# Designing a minibinder for a putative zinc ribbon protein

The target is a bacterial putative zinc ribbon domain-containing protein.

Target sequence: MSKFCHSCGIPLDGQIAKEAVEDFCNYCVNEKNELKPRSEIQMGVAEWLKTINPSNTDGDFIKRADYYLKSMPAWAEE

Starting binder: SKELEKILKELRKEAKEAIKFYRKNLSEKYKEYIDHVEAIFKRIIRKIENAKSEKEAEVWIPVFKEVLLASFLIVLLLIKLQNQ

Predicted structure:
């Protein structure tokens, strides 16, 4: 069964991303295998969202990344 | 609002079609990932349904579109990889 990163949602299939620690991918942890600060992950997600949708120059990708992360298990608020 | 209800109907349709496509085209080892994406779609739709203002709802619509696009591109990549 393929897991997913609880921080950014990427599949942990060993090809797209690897599980660096339990529940988190190699992109969301630092060199010590500690989860990066949310603000750093948010910036990375914002850049990813901008890359996916390059024609939308008017979007607040930082704010949209904030909302995207709120949909993830690690950052969800009940 | 009539416009918001029309948007929700479209988002529900897009979510259902995307999940159906992902389940049809990816091996069973990705079932947990697909279930996760489906849960995200449902969560965002509930946020829009329960929004206290139209402005609050309008913030979540782009988030849905971004998750839809992101999941679709990831799935296309996974389809290519599983055929290697």

The structures and binding effects described here, however plausible, are computed rather than measured.

## The binder's loop and the patch around target I16

Problem: The starting binder is the first template, the design a mutant is built on and compared with. Its loop residue K29 forms a backbone-to-backbone hydrogen bond with target S2. What does K to R at position 29 do?

Solution: Computed binding hardly moves, so K29 stays. R29 hydrogen-bonds to the backbone of target D13 instead, apparently an even trade.

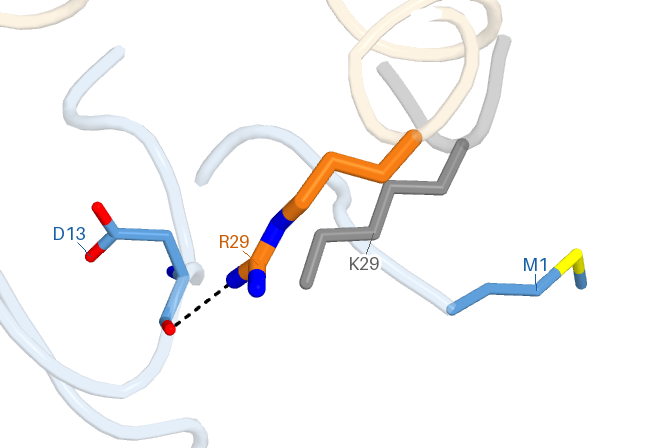
K to R at position 29, with the old side chain gray, the new one orange, and target M1 and D13 blue. Only one of the repeated predictions is pictured each time, with dashes for its possible hydrogen bonds; only those that persist from model to model count as bonds in the text.

Problem: A mutant combines I to V at position 40 with L to I at position 81. I40, in helix 2, rests against target M72; L81, in helix 3, grazes target Q15 and I16. What follows?

Solution: Computed binding goes up sharply, and this becomes the template. V40 keeps the M72 contact, while I81 settles against Q15 and I16. Among other shifts, binder E66 gains a hydrogen bond to target N53, and binder Y30 loses one to target D13. Closer packing may explain the gain, but neither replacement can be credited alone.

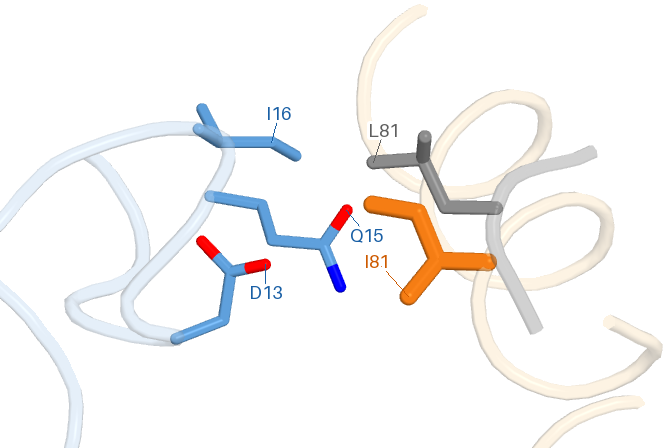
L to I at position 81, with target D13, Q15 and I16.

Problem: Binder L78 lies against target P11, D13 and I16. How does L to S at position 78 fare?

Solution: It is predicted to weaken binding and is dropped. Serine only just reaches P11 and I16, probably leaving their nonpolar surfaces poorly covered.

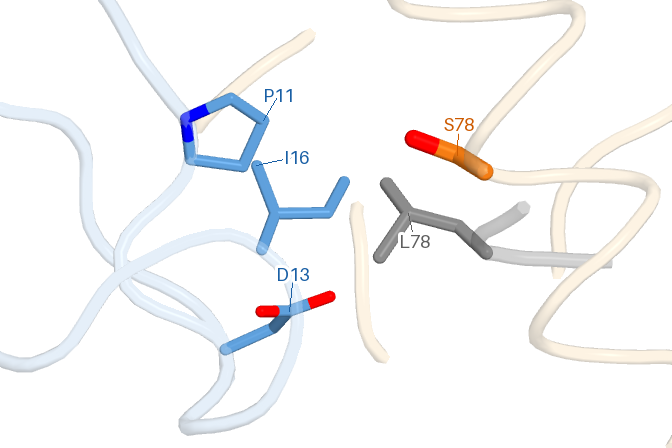
L to S at position 78, with target P11, D13 and I16.

Problem: Binder V40 touches target M72, and binder I81 touches target Q15 and I16. What comes of V to L at position 40 with I to E at position 81?

Solution: Computed binding goes down steeply, and the template stands. No reliable complex emerges. Leucine may fit poorly, or glutamate's charge may be unwelcome beside nonpolar I16.

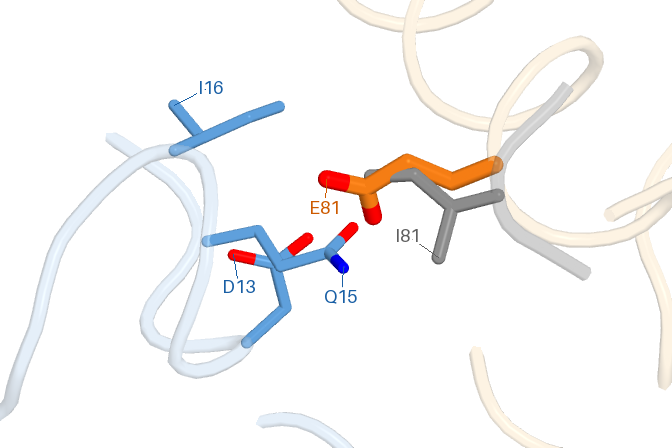
I to E at position 81, with target D13, Q15 and I16.

## Helix 2 and its neighbors

Problem: Binder R43 touches target S71 and hydrogen-bonds to its backbone; binder V63 meets target R64, Y67 and Y68. What about R to Y at position 43 with V to I at position 63?

Solution: Predicted binding is about the same, and neither is kept. Y43 lies against target K70 and S71, bonding to the K70 backbone, while I63 retains R64 and Y67 but loses Y68. Gains and losses may cancel.

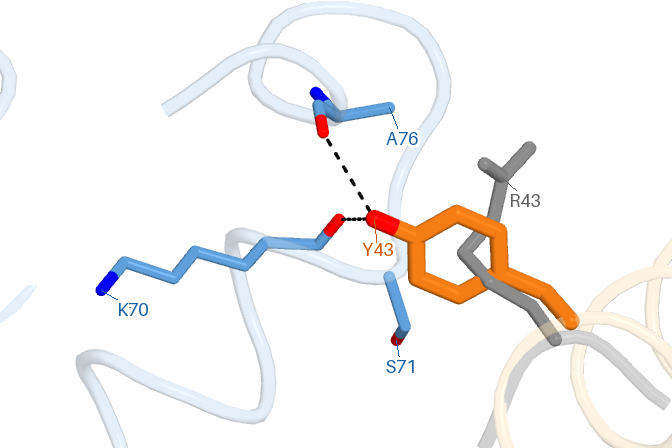
R to Y at position 43, with target K70, S71 and A76.

Problem: Binder H36 nestles against target F4, G9 and M72. What is the effect of H to R at position 36?

Solution: The replacement is predicted to weaken binding greatly, so H36 stays. The binder cannot be placed with confidence; a long, charged side chain probably suits this largely nonpolar patch badly.

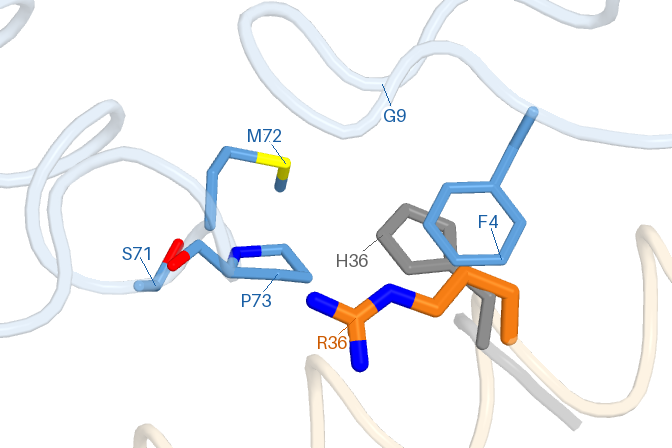
H to R at position 36, with target F4, G9 and M72.

Problem: In the template's loop, Y30 only brushes target D13. Does Y to N at position 30 matter?

Solution: Yes, computed binding goes down, and tyrosine is retained. N30 makes only glancing contact with target S2. Such faint contacts do not explain the loss.

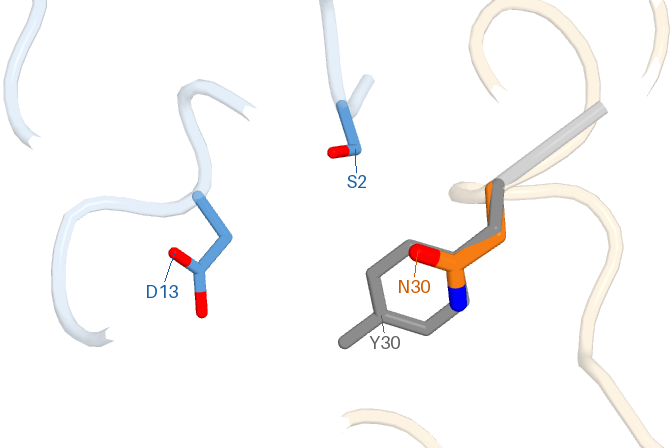
Y to N at position 30, with target S2 and D13.

Problem: Binder H36 contacts target F4, G9 and M72, and binder I44 contacts target S71. How does H to F at position 36 fare with I to L at position 44?

Solution: The pair is predicted to weaken binding and is set aside. Both positions keep their partners, and F36 adds target P73. However, binder V40 loses M72, and binder V59 and W60 lose target Y67. The helices may shift unfavorably, despite new contacts elsewhere.

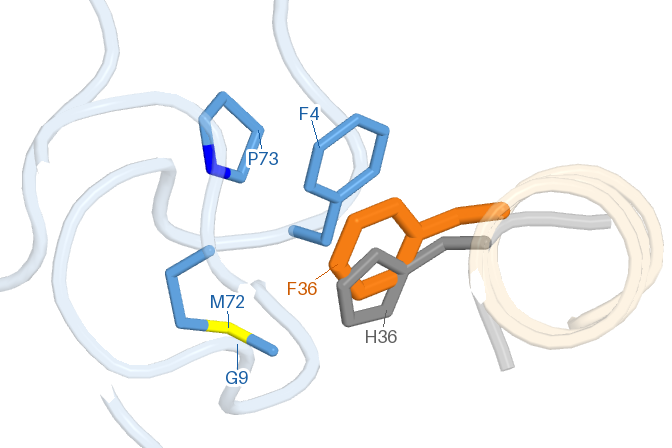
H to F at position 36, with target F4, G9, M72 and P73.

## The faces of helices 2 and 3

Problem: Binder E56 skims target Y67. Binder E66 touches target L49, hydrogen-bonds to target N53 and forms a salt bridge with target R64. What do E to S at position 56 and E to K at position 66 do together?

Solution: Computed binding goes far down, and both are discarded. There is no dependable model of the complex, but placing a positive charge beside R64 is a likely cause.

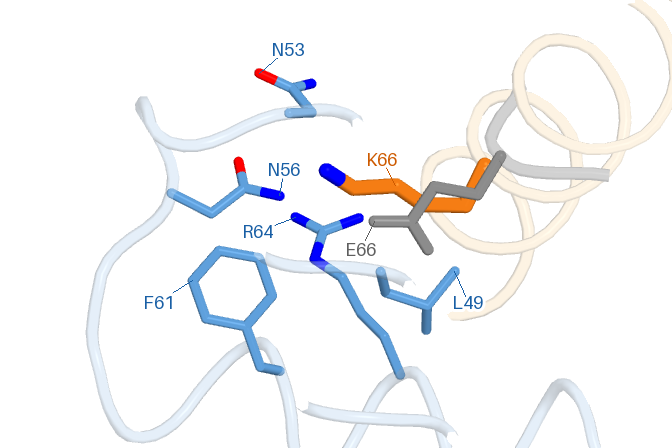
E to K at position 66, with target L49, N53 and R64.

Problem: Binder V40 sits against target M72. What happens with V to F at position 40?

Solution: This is predicted to weaken binding severely, so valine remains. No convincing bound arrangement is found, perhaps because the ring is too large for the space.

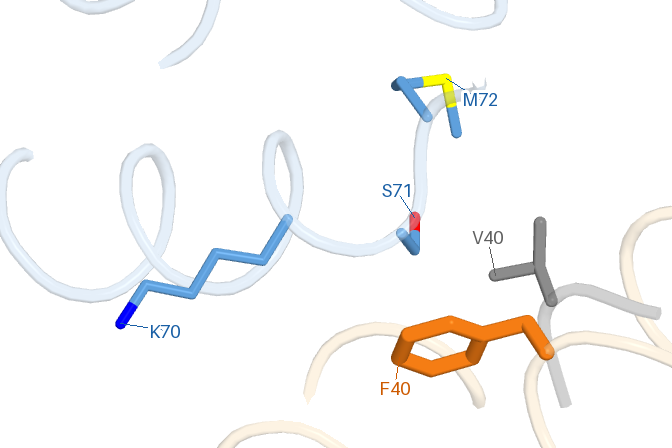
V to F at position 40, with target K70, S71 and M72.

Problem: Binder Y33 covers target P11, and binder L69 meets target I52. What results from Y to L at position 33 with L to N at position 69?

Solution: Computed binding goes down heavily, and the template is unchanged. The binder's placement becomes uncertain. Losing an aromatic ring against proline, putting a polar amide beside isoleucine, or both could be responsible.

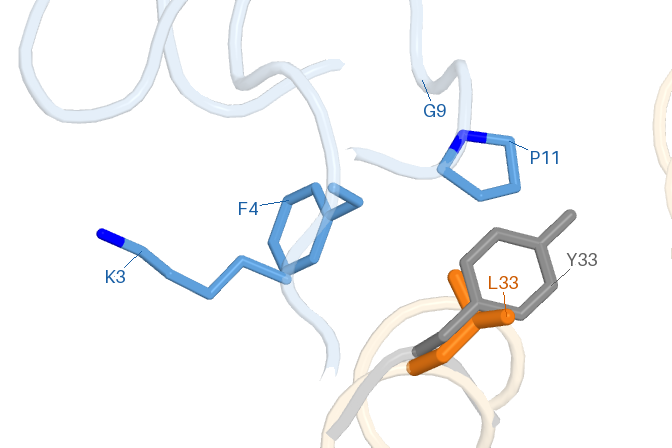
Y to L at position 33, with target F4, G9 and P11.

Problem: Binder E66 engages target L49, N53 and R64. What does E to D at position 66 do?

Solution: It is predicted to strengthen binding greatly, and the mutant becomes the template. D66 keeps the L49 contact and the R64 salt bridge but gives up N53. The shorter side chain may hold its charge in place with less flexibility, and the N53 hydrogen bond appears dispensable.

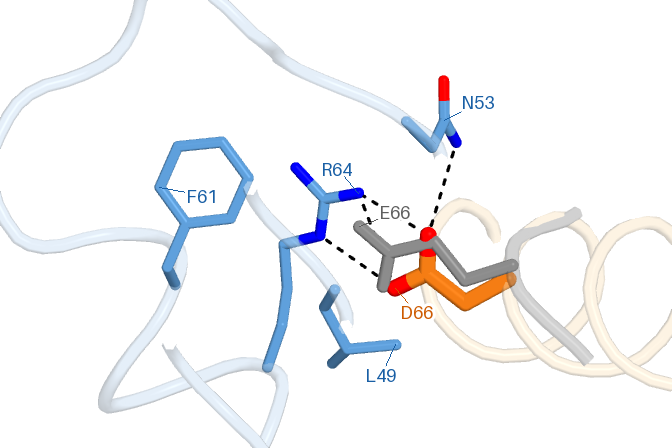
E to D at position 66, with target L49, N53 and R64.

Problem: Binder L69 now leans on target I52 and N53. How does L to T at position 69 fare?

Solution: Computed binding holds steady, and leucine stays. Threonine scarcely reaches either residue, suggesting that close packing here contributes little.

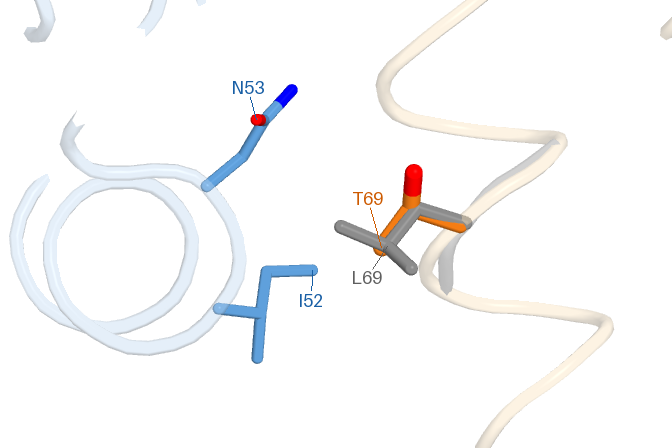
L to T at position 69, with target I52 and N53.

Problem: Binder Y33 rests on target P11, and binder V59 on target K63 and Y67. What follows from Y to T at position 33 with V to D at position 59?

Solution: Computed binding goes down sharply, and neither is adopted. T33 hydrogen-bonds to target S2 and D59 adds a salt bridge with K63, but P11 loses contact with binder positions 33 and 78. Binder K55 also comes near the like-charged K63. Both mutants lacking Y33 fare badly, which suggests that its ring matters, though neither isolates it.

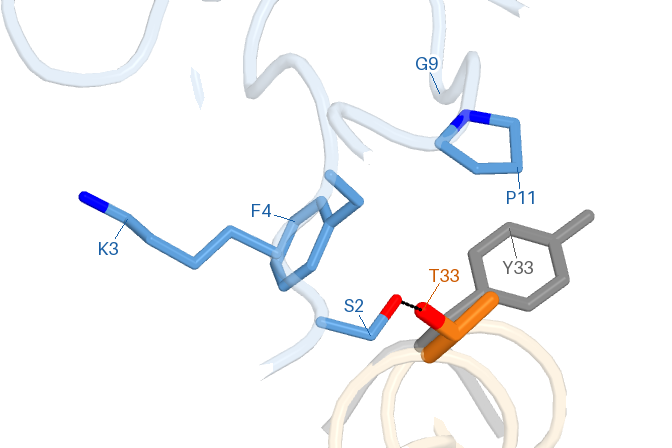
Y to T at position 33, with target S2, F4 and P11.

Problem: Binder L78 contacts target P11, D13 and I16. What is the effect of L to K at position 78?

Solution: Lysine is predicted to weaken binding greatly and is rejected. It keeps I16, forms a salt bridge with D13 and hydrogen-bonds to target Q15, but it leaves P11, and binder I81 loses Q15 and I16. As with serine, a polar side chain seems a poor substitute for nonpolar packing.

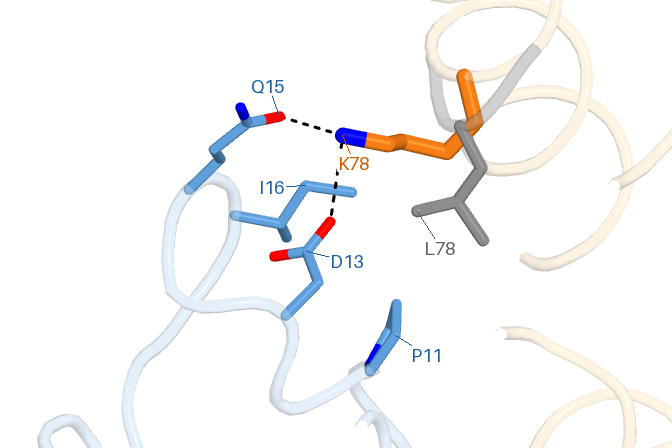
L to K at position 78, with target P11, D13, Q15 and I16.

## The target's N-terminus and the helix around its Y67

Problem: In this template, K29 lightly touches target S2. What does K to V at position 29 do?

Solution: Predicted binding is essentially unchanged, so lysine stays. V29 makes a backbone-to-backbone hydrogen bond with S2, which presumably needs no particular side chain.

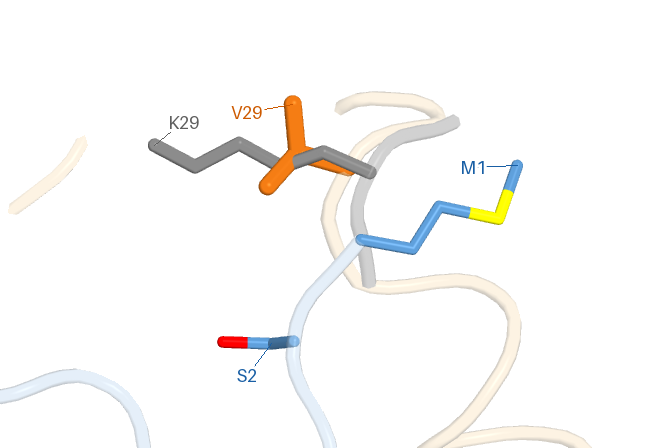
K to V at position 29, with target M1 and S2.

Problem: Binder E32 touches target F4; binder R43 touches target S71 and A76 and bonds to the S71 backbone. How does E to L at position 32 fare with R to Y at position 43?

Solution: Computed binding goes up, and both enter the template. L32 meets target M1, as does binder E28, while Y43 lies against target K70 and S71 and hydrogen-bonds to the K70 backbone. Leucine against methionine may supply the gain, since Y43 appears earlier in a neutral pair, but neither replacement is tested alone.

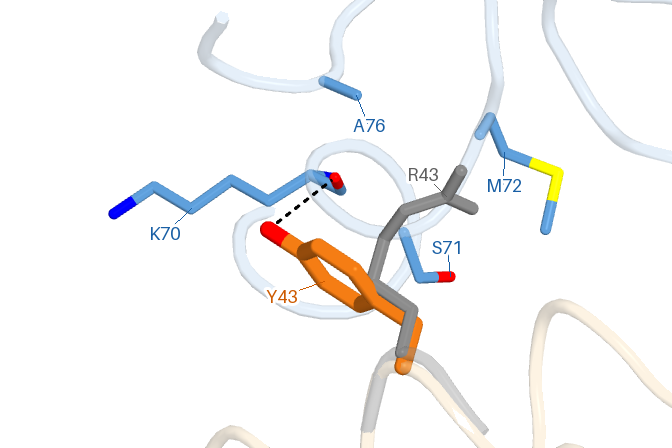
R to Y at position 43, with target K70, S71 and A76.

Problem: The backbone of binder K29 now hydrogen-bonds to that of target S2. What about K to Q at position 29?

Solution: Computed binding stays level, and the template is kept. Q29 preserves the bond, again suggesting that this side chain matters little.

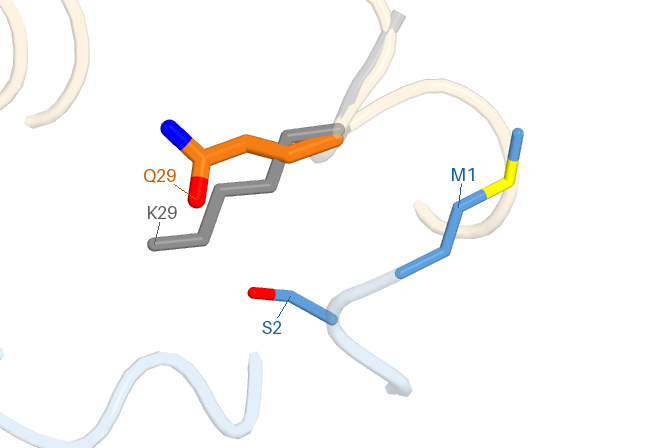
K to Q at position 29, with target M1 and S2.

Problem: Binder V63 sits among target R64, Y67 and Y68. What happens with V to Y at position 63?

Solution: Computed binding goes down steeply, and valine is retained. Y63 keeps only Y67, while binder V40 loses target M72 and binder V59 loses target K63. The ring probably overfills a site that accepts valine or isoleucine.

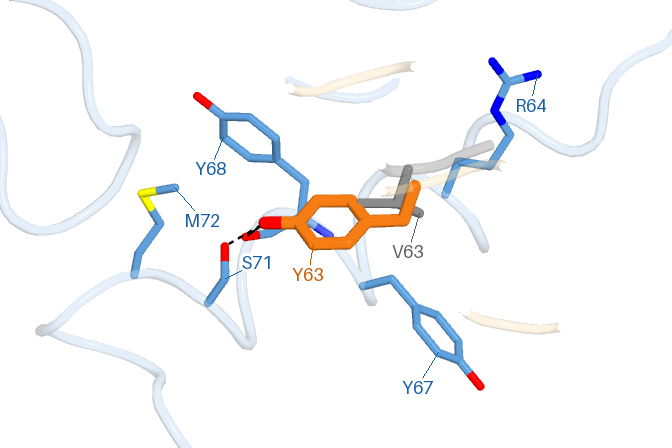
V to Y at position 63, with target R64, Y67 and Y68.

## The whole interface

The best design carries E to L at position 32, I to V at position 40, R to Y at position 43, E to D at position 66 and L to I at position 81. Together they are predicted to strengthen binding greatly over the start, with a confidently modelled interface.

Best design: SKELEKILKELRKEAKEAIKFYRKNLSEKYKLYIDHVEAVFKYIIRKIENAKSEKEAEVWIPVFKDVLLASFLIVLLLIKIQNQ

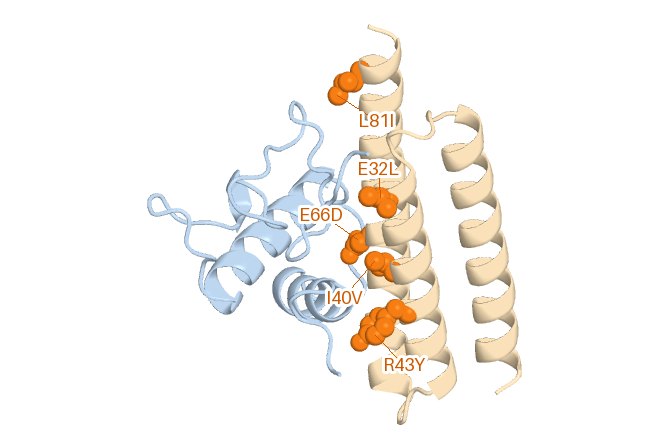
The final complex, with the target pale blue, the binder pale orange and side chains that differ from the start as orange spheres.

The predictions favor two closely fitting, largely nonpolar helix faces supported by a salt bridge. On binder helix 3, they favor a short acidic residue at 66 facing target R64, a compact aliphatic residue at 63 beside target Y67 and Y68, and aliphatic residues at 78 and 81 covering target P11 and I16. On helix 2, they favor histidine at 36 against target F4 and a small branched residue at 40 against target M72. Tyrosine at 33, leucine at 32 and tyrosine at 43 are also favored, though, like isoleucine at 81, only on the evidence of paired replacements. Binder Y30 is worth keeping, while positions 29 and 69 allow some variation.

The predictions disfavor aromatic bulk at binder positions 40 and 63, arginine at 36, polar side chains at 78 and probably positive charge at 66. In these models, extra hydrogen bonds and salt bridges do not appear to repay lost packing around target P11 and I16.